# Side-chain replacements in a minibinder for actin-depolymerizing factor 5

The target is actin-depolymerizing factor 5 from flowering plants (Mesangiospermae): MAMAYKMATEGMNVKEECQRWFMEMKWKKVHRFVVYKIDERSRAVLVDKVGGPGEGYEELVAALPTDDCRYAVFDFDFVTVDNCQKSKIFFIAWSPTASRIRAKILYATSKQGLRRVLDGVHYEVQATDSSEMGYDVIRGRAQ

The starting design is a 64-residue minibinder: SMSEEEEYLAMKKGIIQFLRRKAKKASGKKRKILEENAKILEEIIGKEAFFEKLSKAFAFEPDN

Co-folded model of the target and the binder:
């Protein structure tokens, strides 16, 4: 029996901090994003980075490695054509082409576990490079 | 390399087996969805198509 499928099917422990920082982002509006990662050694989904005050889309993209998977949530603020302020929360499944097979599978199969504790996500984006994260792509999804 | 392709195929086989075991323990619409996802993933040619579909196969369970 291959060890790799056992890791993918046994589930991951979602650390309490994952929900806590998501709620901080959602309600306090000080942090615009949270980046999550899987720690294979501890079999846990945990927080990798929380966006600092004033950090936004560009800093989120910079925090996503080109050779490994991540999850992220991003609070996208925009102004409608009738001048109303809107906020939509995106969940991003980051799975770049250069990431390892094990990581791609592990992140795909663990996604639902994390999603269950992140109540209030409006949209989900699957991205393999930064072009799938572009402002126009995200804005199109929000509108 | 041969090791990367072998790893992919072993993981694919294990995930399909997992979905089928989960389906046997489920009923109704949930079982049908799990069985259909396992069949689709098994028939996919190519790693990129597999990974794209894999995320969707774990995204929702209608009776959860």
């Amino acid at each position: 029996m291959a060890m790799a499928y056992k890791m993918a099917t046994e589930g991951m422990n979602v650390k309490e901090e994952c929900q806590r920082w998501f709620m901080e982002m959602k309600w306090k509006k000080v942090h615009r994003f949270v980046v999550y990662k899987i720690d294979e050694r501890s079999r846990a989904v945990l927080v990798d980075k929380v966006g600092g005050p004033g950090e936004g889309y560009e800093e989120l993209v910079a925090a996503l490695p080109t050779d490994d998977c991540r999850y992220a949530v991003f609070d996208f603020d925009f102004v409608t054509v009738d001048n109303c302020q809107k906020s939509k929360i995106f969940f991003i499944a980051w799975s770049p082409t250069a990431s390892r097979i094990r990581a791609k599978i592990l992140y795909a199969t663990s996604k639902q576990g994390l999603r269950r504790v992140l109540d209030g996500v409006h949209y989900e984006v699957q991205a393999t490079d930064s072009s799938e994260m572009g402002y126009d792509v995200i804005r199109g999804r929000a509108q | 390399s041969m090791s990367e392709e072998e790893e992919y195929l072993a993981m694919k086989k294990g995930i399909i087996q997992f979905l089928r075991r989960k389906a046997k323990k489920a009923s109704g619409k949930k079982r049908k969805i799990l069985e259909e996802n396992a069949k689709i993933l098994e028939e996919i040619i190519g790693k990129e198509a597999f990974f794209e579909k894999l995320s969707k196969a774990f995204a929702f369970e209608p009776d959860n």

The site brings together the target's N-terminal helix, carrying Ala4 and Thr9, and a later helix running from Ile101 through Thr109. The binder meets it with helix 1 (Glu4, Glu7, Tyr8, Met11, Ile15 and Phe18) and helix 3 (Phe51, Leu54 and Phe58). Most starting contacts are nonpolar, and many converge on the target's Ile101 and Ile105.

Nothing here was measured in a laboratory: all structures and outcomes come from computational prediction. Each round is compared with the baseline, the best design up to that point.

## Round 1: E7R and E48V

The binder's Glu7, in helix 1, forms a salt bridge with the target's Arg102, while Glu48 in helix 3 has no consistent partner. With arginine and valine in their places, the design ranks worse and cannot be placed reliably on the target. Setting one arginine against another is a plausible cause, although the replacements are not tested separately.

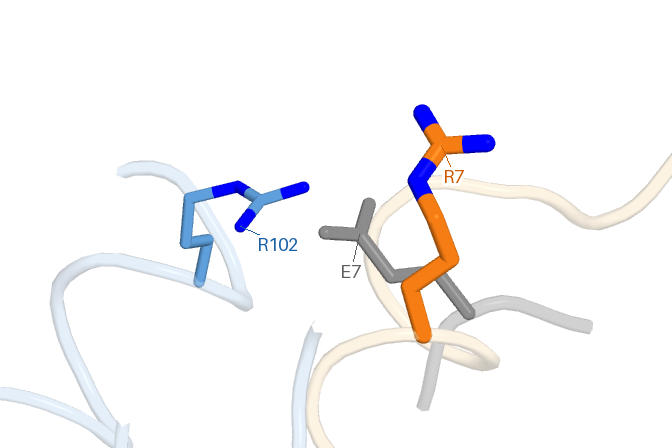
E7R overlaid on the baseline pose near Arg102, with the old side chain gray, the new one orange and target residues blue. Throughout, dashed lines are the polar contacts of just the one model drawn; the text follows the consensus of the predictions, so the two can differ.

## Round 2: E7H and R21M

Glu7 gives way to histidine, and the binder's Arg21, which grazes the target's Tyr5 from helix 1, becomes methionine. The modelled interaction gets weaker, and its geometry is uncertain. Histidine cannot offer Arg102 a negative charge, but R21M may share responsibility.

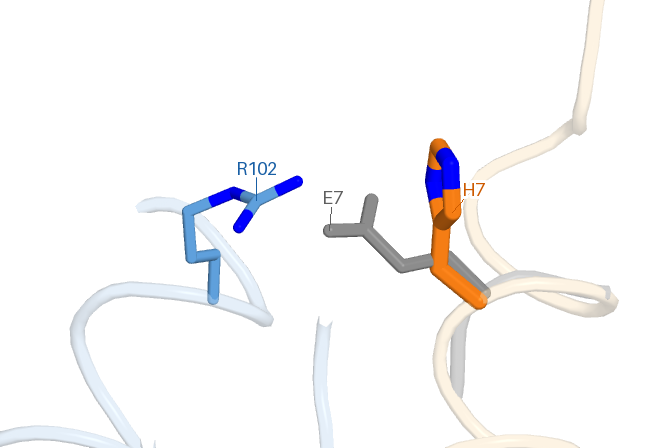
E7H overlaid on the baseline pose beside the target's Arg102.

## Round 3: L54N

Leu54, in binder helix 3, rests against the target's Ile105, Ala108 and Thr109. Asparagine here ranks worse, with no dependable bound structure. Though similar in size to leucine, it carries an amide that probably finds too few hydrogen-bond partners on this largely nonpolar patch.

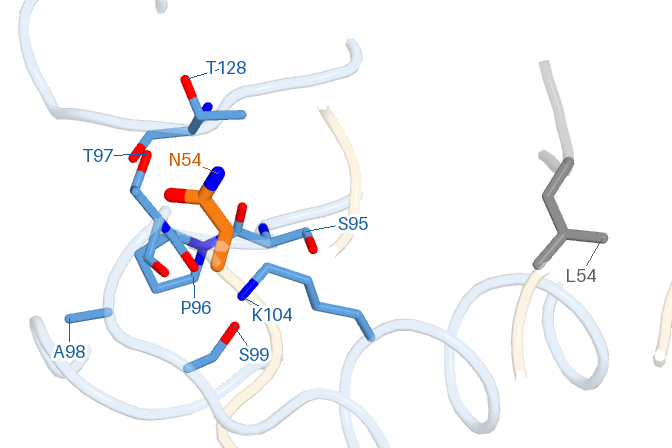
L54N overlaid on the baseline pose, with target residues including Thr97, Lys104 and Thr128.

## Round 4: Y8L

The binder's Tyr8 lies against the target's Ile101 from helix 1. Replacing it with leucine makes the modelled interaction far stronger, and Y8L enters the baseline. Leu8 touches the same isoleucine, so the contacts alone do not explain the gain. A compact aliphatic group may simply fit here more easily than a bulky phenol ring.

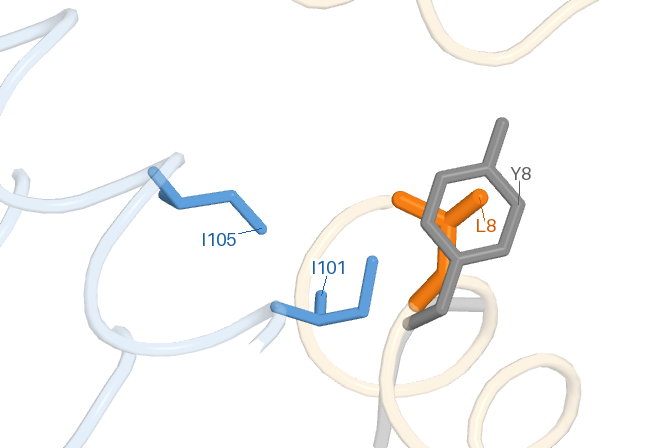
Y8L with the target's Ile101 and Ile105.

## Round 5: M11D

Met11, in binder helix 1, spans both target helices, reaching Ala4 and Tyr5 on one and Arg102 and Ile105 on the other. The aspartate variant ranks far worse, and the prediction settles on no clear arrangement. A short carboxylate probably cannot cover the same distance and is costly to remove from water.

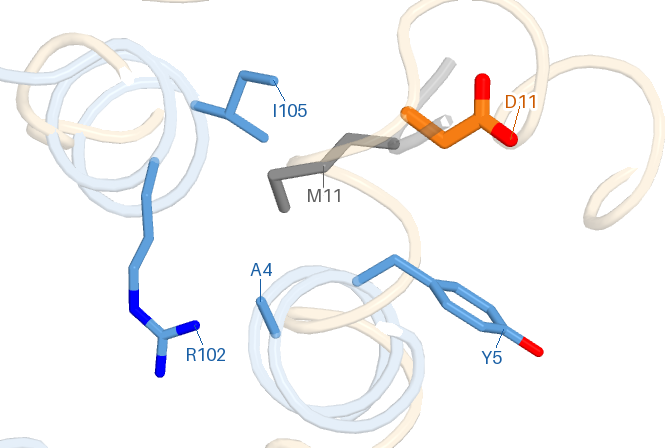
M11D overlaid on the baseline pose among the target's Ala4, Tyr5, Arg102 and Ile105.

## Round 6: I15E

One helical turn along, the binder's Ile15 makes only glancing contact with the target's Tyr5, Thr9 and Ile105. Glutamate leaves the modelled interaction far weaker and the placement unresolved. Even a lightly contacting residue can be sheltered from solvent, which would make a charge unwelcome.

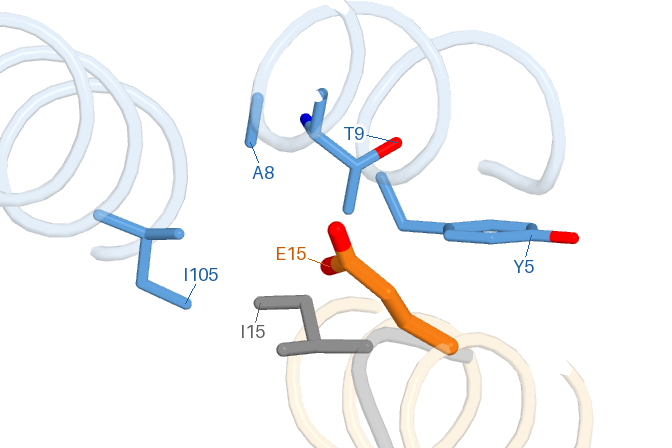
I15E overlaid on the baseline pose near the target's Tyr5, Ala8, Thr9 and Ile105.

## Round 7: L54G

Glycine replaces the binder's Leu54, removing the side chain that covers the target's Ile105, Ala108 and Thr109. This design ranks far worse and lacks a credible docked structure. As with asparagine, the likely problem is lost hydrophobic cover, and glycine may also loosen helix 3.

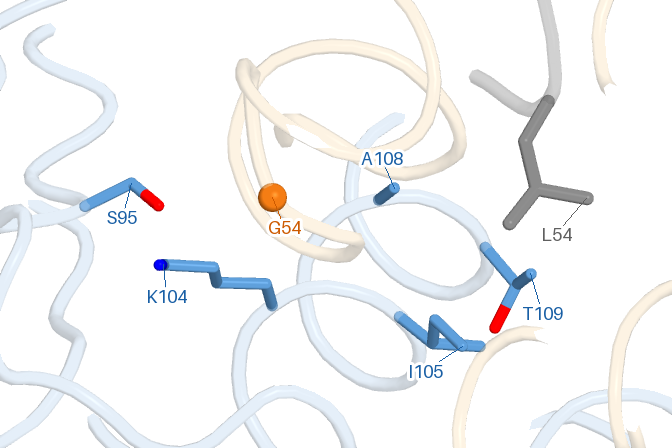
L54G overlaid on the baseline pose, with target residues including Ile105, Ala108 and Thr109.

## Round 8: F18Y

Phe18, in binder helix 1, leans on the target's Thr9. With tyrosine the ranking is essentially unchanged, so the baseline stands. The ring still meets Thr9, and the added hydroxyl seems to be tolerated. Elsewhere, a salt bridge from the binder's Glu61 to the target's Arg116 disappears without evident cost.

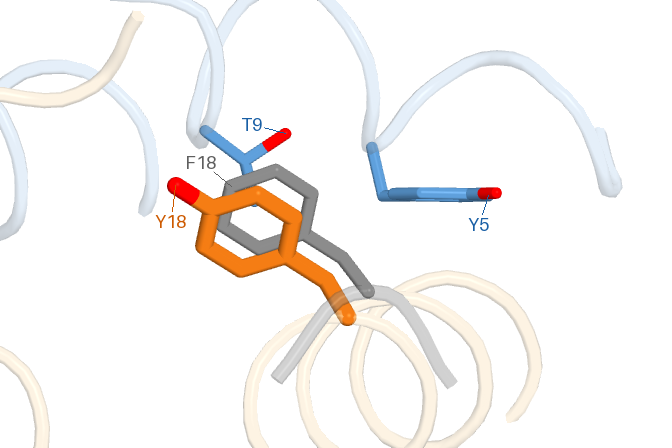
F18Y with the target's Tyr5 and Thr9.

## Round 9: F18L

The same phenylalanine, next to the target's Thr9, now becomes leucine. The modelled interaction gets far weaker, and no trustworthy contacts can be read from it. Since tyrosine is accepted, this position appears to need the breadth or reach of an aromatic ring, beyond hydrophobicity alone.

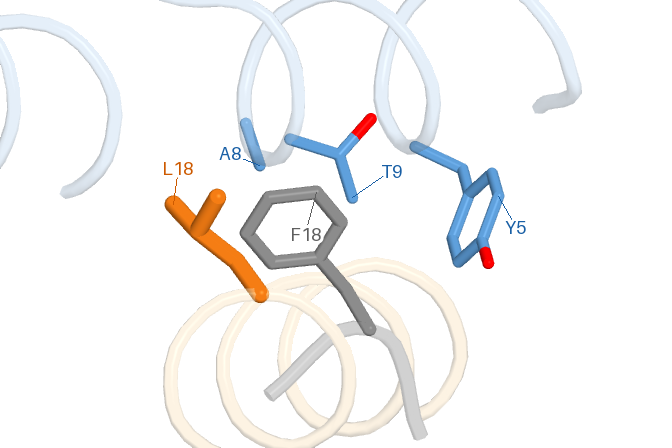
F18L with the target's Tyr5, Ala8 and Thr9.

## Round 10: E4K

Near the start of helix 1, the binder's Glu4 touches the target's Ile101. Lysine ranks far worse, leaving the binding mode undefined. A lost nonpolar contact hardly explains this, but the target's Arg100, Arg102 and Lys104 flank Ile101 and may repel an added positive charge.

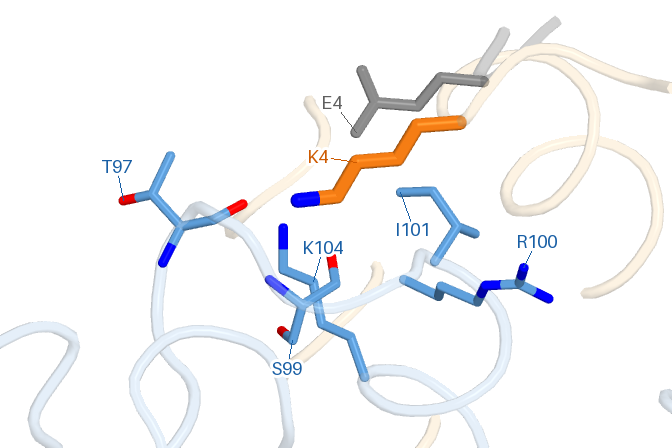
E4K overlaid on the baseline pose, with target residues including Arg100, Ile101 and Lys104.

## Round 11: M11I

Isoleucine takes the place of the binder's Met11, which contacts the target's Ala4, Tyr5, Arg102 and Ile105. The design ranks worse. Ile11 retains Tyr5 and Ile105 but loses Ala4 and Arg102, and the binder's Glu61 lets go of the target's Arg116. Isoleucine supplies the nonpolar character that aspartate lacks, but its shorter, branched chain apparently cannot match methionine's reach.

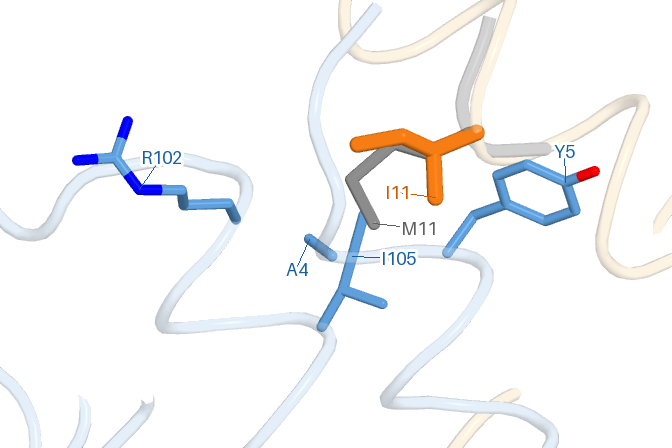
M11I among the target's Ala4, Tyr5, Arg102 and Ile105.

## Round 12: E7K and F18Y

In the current baseline, the binder's Glu7 lies against the target's Ile101, and Phe18 against Thr9. Changing them to lysine and tyrosine makes the modelled interaction far weaker, with no reliable placement. F18Y alone is neutral on this baseline, which points to E7K. Every variant lacking Glu7 has lost ground, consistent with a preference for negative charge near Arg102.

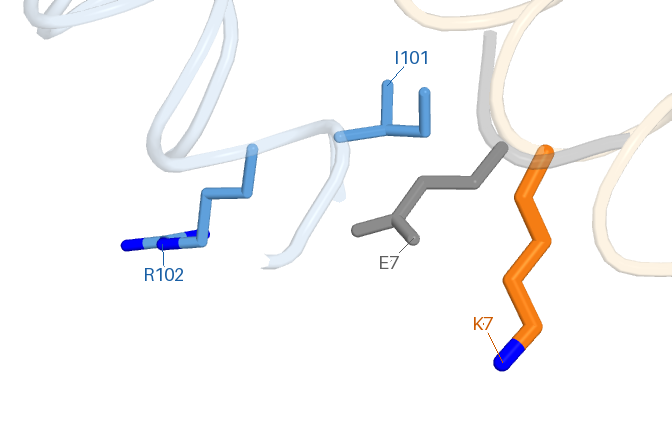
E7K overlaid on the baseline pose near the target's Ile101 and Arg102.

## Round 13: A10I

Ala10, in binder helix 1, contacts the target's first residue, Met1. The isoleucine variant ranks about level with the baseline and is not retained. The larger side chain only brushes Met1, suggesting that the end of the target chain offers little to grip.

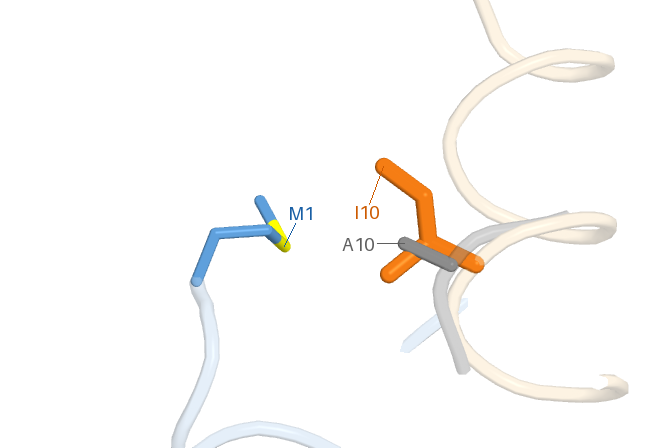
A10I beside the target's Met1.

## Round 14: P62K

Pro62, at the end of binder helix 3, has no lasting contact with the target. With lysine the design ranks better and becomes the baseline.

Lys62 lies along the target's Gln112 and makes a backbone hydrogen bond to Arg116. The neighbouring binder residue, Asp63, now hydrogen-bonds to Gln112 and takes over the salt bridge to Arg116 from Glu61, while Met11 loses touch with the target's Tyr5. Removing proline's ring may let the binder's tail settle against these polar residues, so the benefit need not come from lysine's charge.

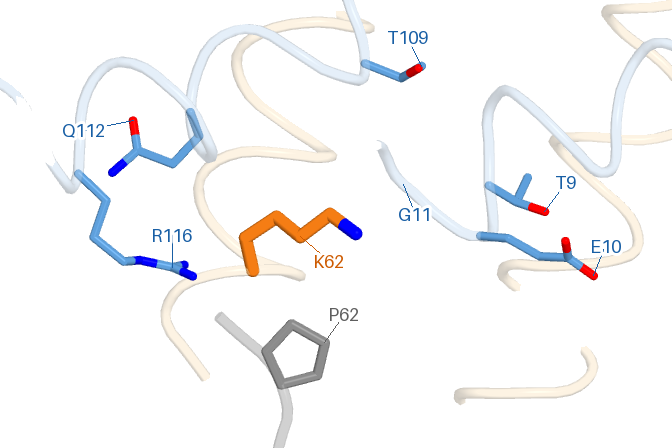
P62K with the old binder overlaid on the new pose, near target residues including Thr9, Gln112 and Arg116.

## Round 15: F18Y and E36K

Tyrosine again replaces the binder's Phe18 beside the target's Thr9, and lysine replaces Glu36, a helix 2 residue with no regular target contact. The modelled interaction gets stronger, and both replacements are carried forward.

Tyr18 keeps Thr9, and Lys36 stays clear of the target. Elsewhere, the binder's Leu8 gains Arg102, Met11 exchanges Arg102 for Tyr5 and Leu106, and Glu4 leaves Ile101. These shifts do not reveal the cause. F18Y was neutral on an earlier baseline, but neither replacement is isolated on this one.

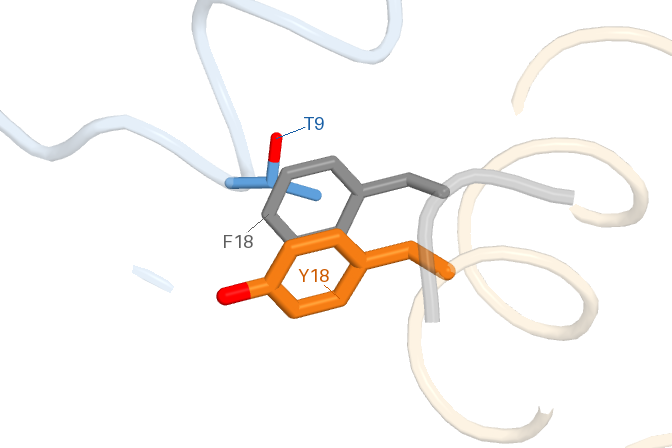
F18Y next to the target's Thr9.

## Round 16: L8Y and M11D

The binder's Leu8, touching the target's Ile101 and Arg102, reverts to tyrosine. Met11, touching Ala4, Tyr5, Ile105 and Leu106, becomes aspartate. The pair ranks far worse and yields no well-defined complex. Each substitution restores or introduces a residue disfavored earlier, and their shares cannot be separated here.

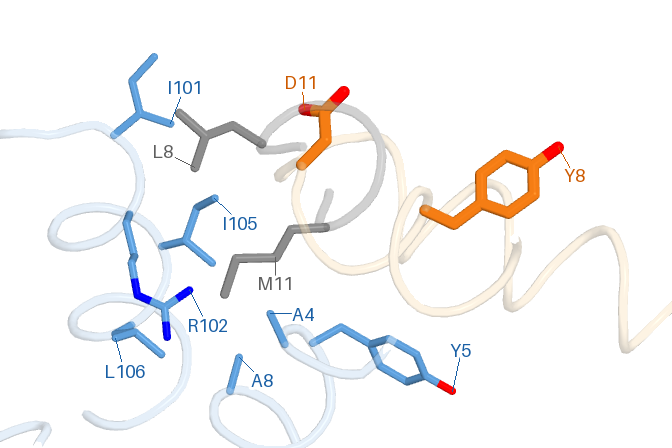
L8Y and M11D overlaid on the baseline pose, with target residues including Tyr5, Ile101, Arg102 and Ile105.

## Round 17: D63E

Asp63, in the binder's tail, hydrogen-bonds to the target's Gln112 and pairs with Arg116. Lengthening it to glutamate makes no appreciable difference to the ranking, and aspartate stays. Glu63 keeps the Gln112 contacts, but the salt bridge and the backbone hydrogen bond from Lys62 to Arg116 both go. Those links to Arg116 may therefore contribute little.

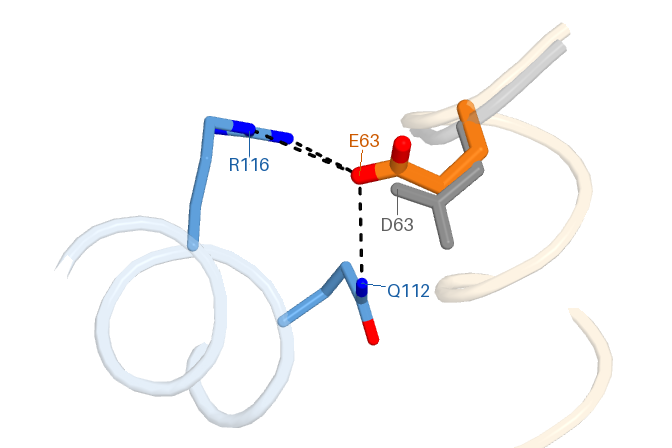
D63E with the target's Gln112 and Arg116.

## Round 18: M11D

Aspartate alone now replaces the binder's Met11, amid the target's Ala4, Tyr5, Ile105 and Leu106. Once more the modelled interaction is far weaker, and the binder's position is in doubt. M11D is thus enough to produce a large loss without L8Y, probably by putting a charge into a hydrophobic pocket.

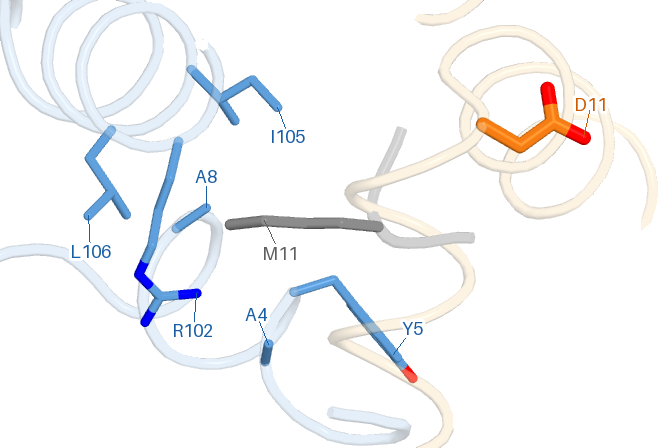
M11D overlaid on the baseline pose, with target residues including Ala4, Tyr5, Ile105 and Leu106.

## Round 19: I15G

The binder's Ile15, now resting on the target's Ala8, is cut back to glycine. The result ranks far worse, with no convincing bound arrangement. Together with I15E, this suggests a need for nonpolar bulk here, perhaps to support the binder's own fold as well as the interface.

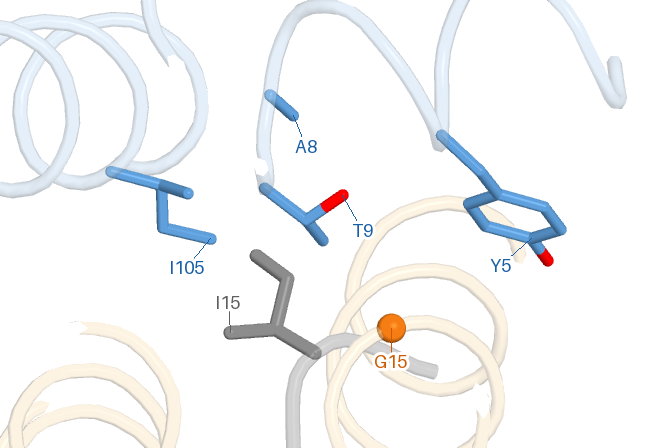
I15G overlaid on the baseline pose near the target's Tyr5, Ala8, Thr9 and Ile105.

## The resulting design

The best design is the one from round 15, carrying Y8L, F18Y, E36K and P62K: SMSEEEELLAMKKGIIQYLRRKAKKASGKKRKILEKNAKILEEIIGKEAFFEKLSKAFAFEKDN

It ranks far better than the starting design, and its interface is predicted with confidence.

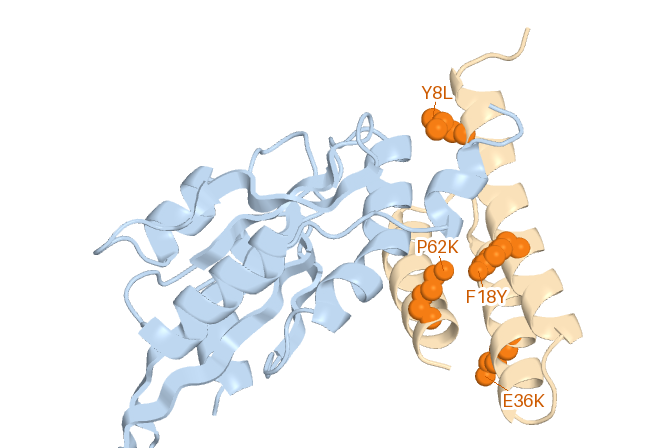
The final complex, with the target pale blue, the binder pale orange and the side chains that differ from the start as orange spheres.

## What this target wants from a binder

The predictions favor a hydrophobic centre built around the target's Ile101 and Ile105. On binder helix 1, that means leucine rather than tyrosine at position 8, a long, flexible methionine at 11, nonpolar bulk at 15 and an aromatic ring at 18 against Thr9. On helix 3, Leu54 covers Ile105, Ala108 and Thr109. It is flanked by Phe51 and Phe58, which contact the target but were never varied.

The modelled rim is polar. The binder's Arg21 hydrogen-bonds to the target's Tyr5, Glu48 pairs with Lys104, and Ser55 hydrogen-bonds to Lys111, though none was tested alone. In the tail, the predictions prefer lysine to proline at 62 and accept either acidic residue at 63, facing Gln112. They also favor keeping glutamate at 4 and 7, near the target's basic residues.

The changes to avoid, by these predictions, are positive charge at binder positions 4 and 7, acidic residues at 11 and 15, a shorter branched chain at 11, glycine at 15 or 54, asparagine at 54, and loss of the ring at 18.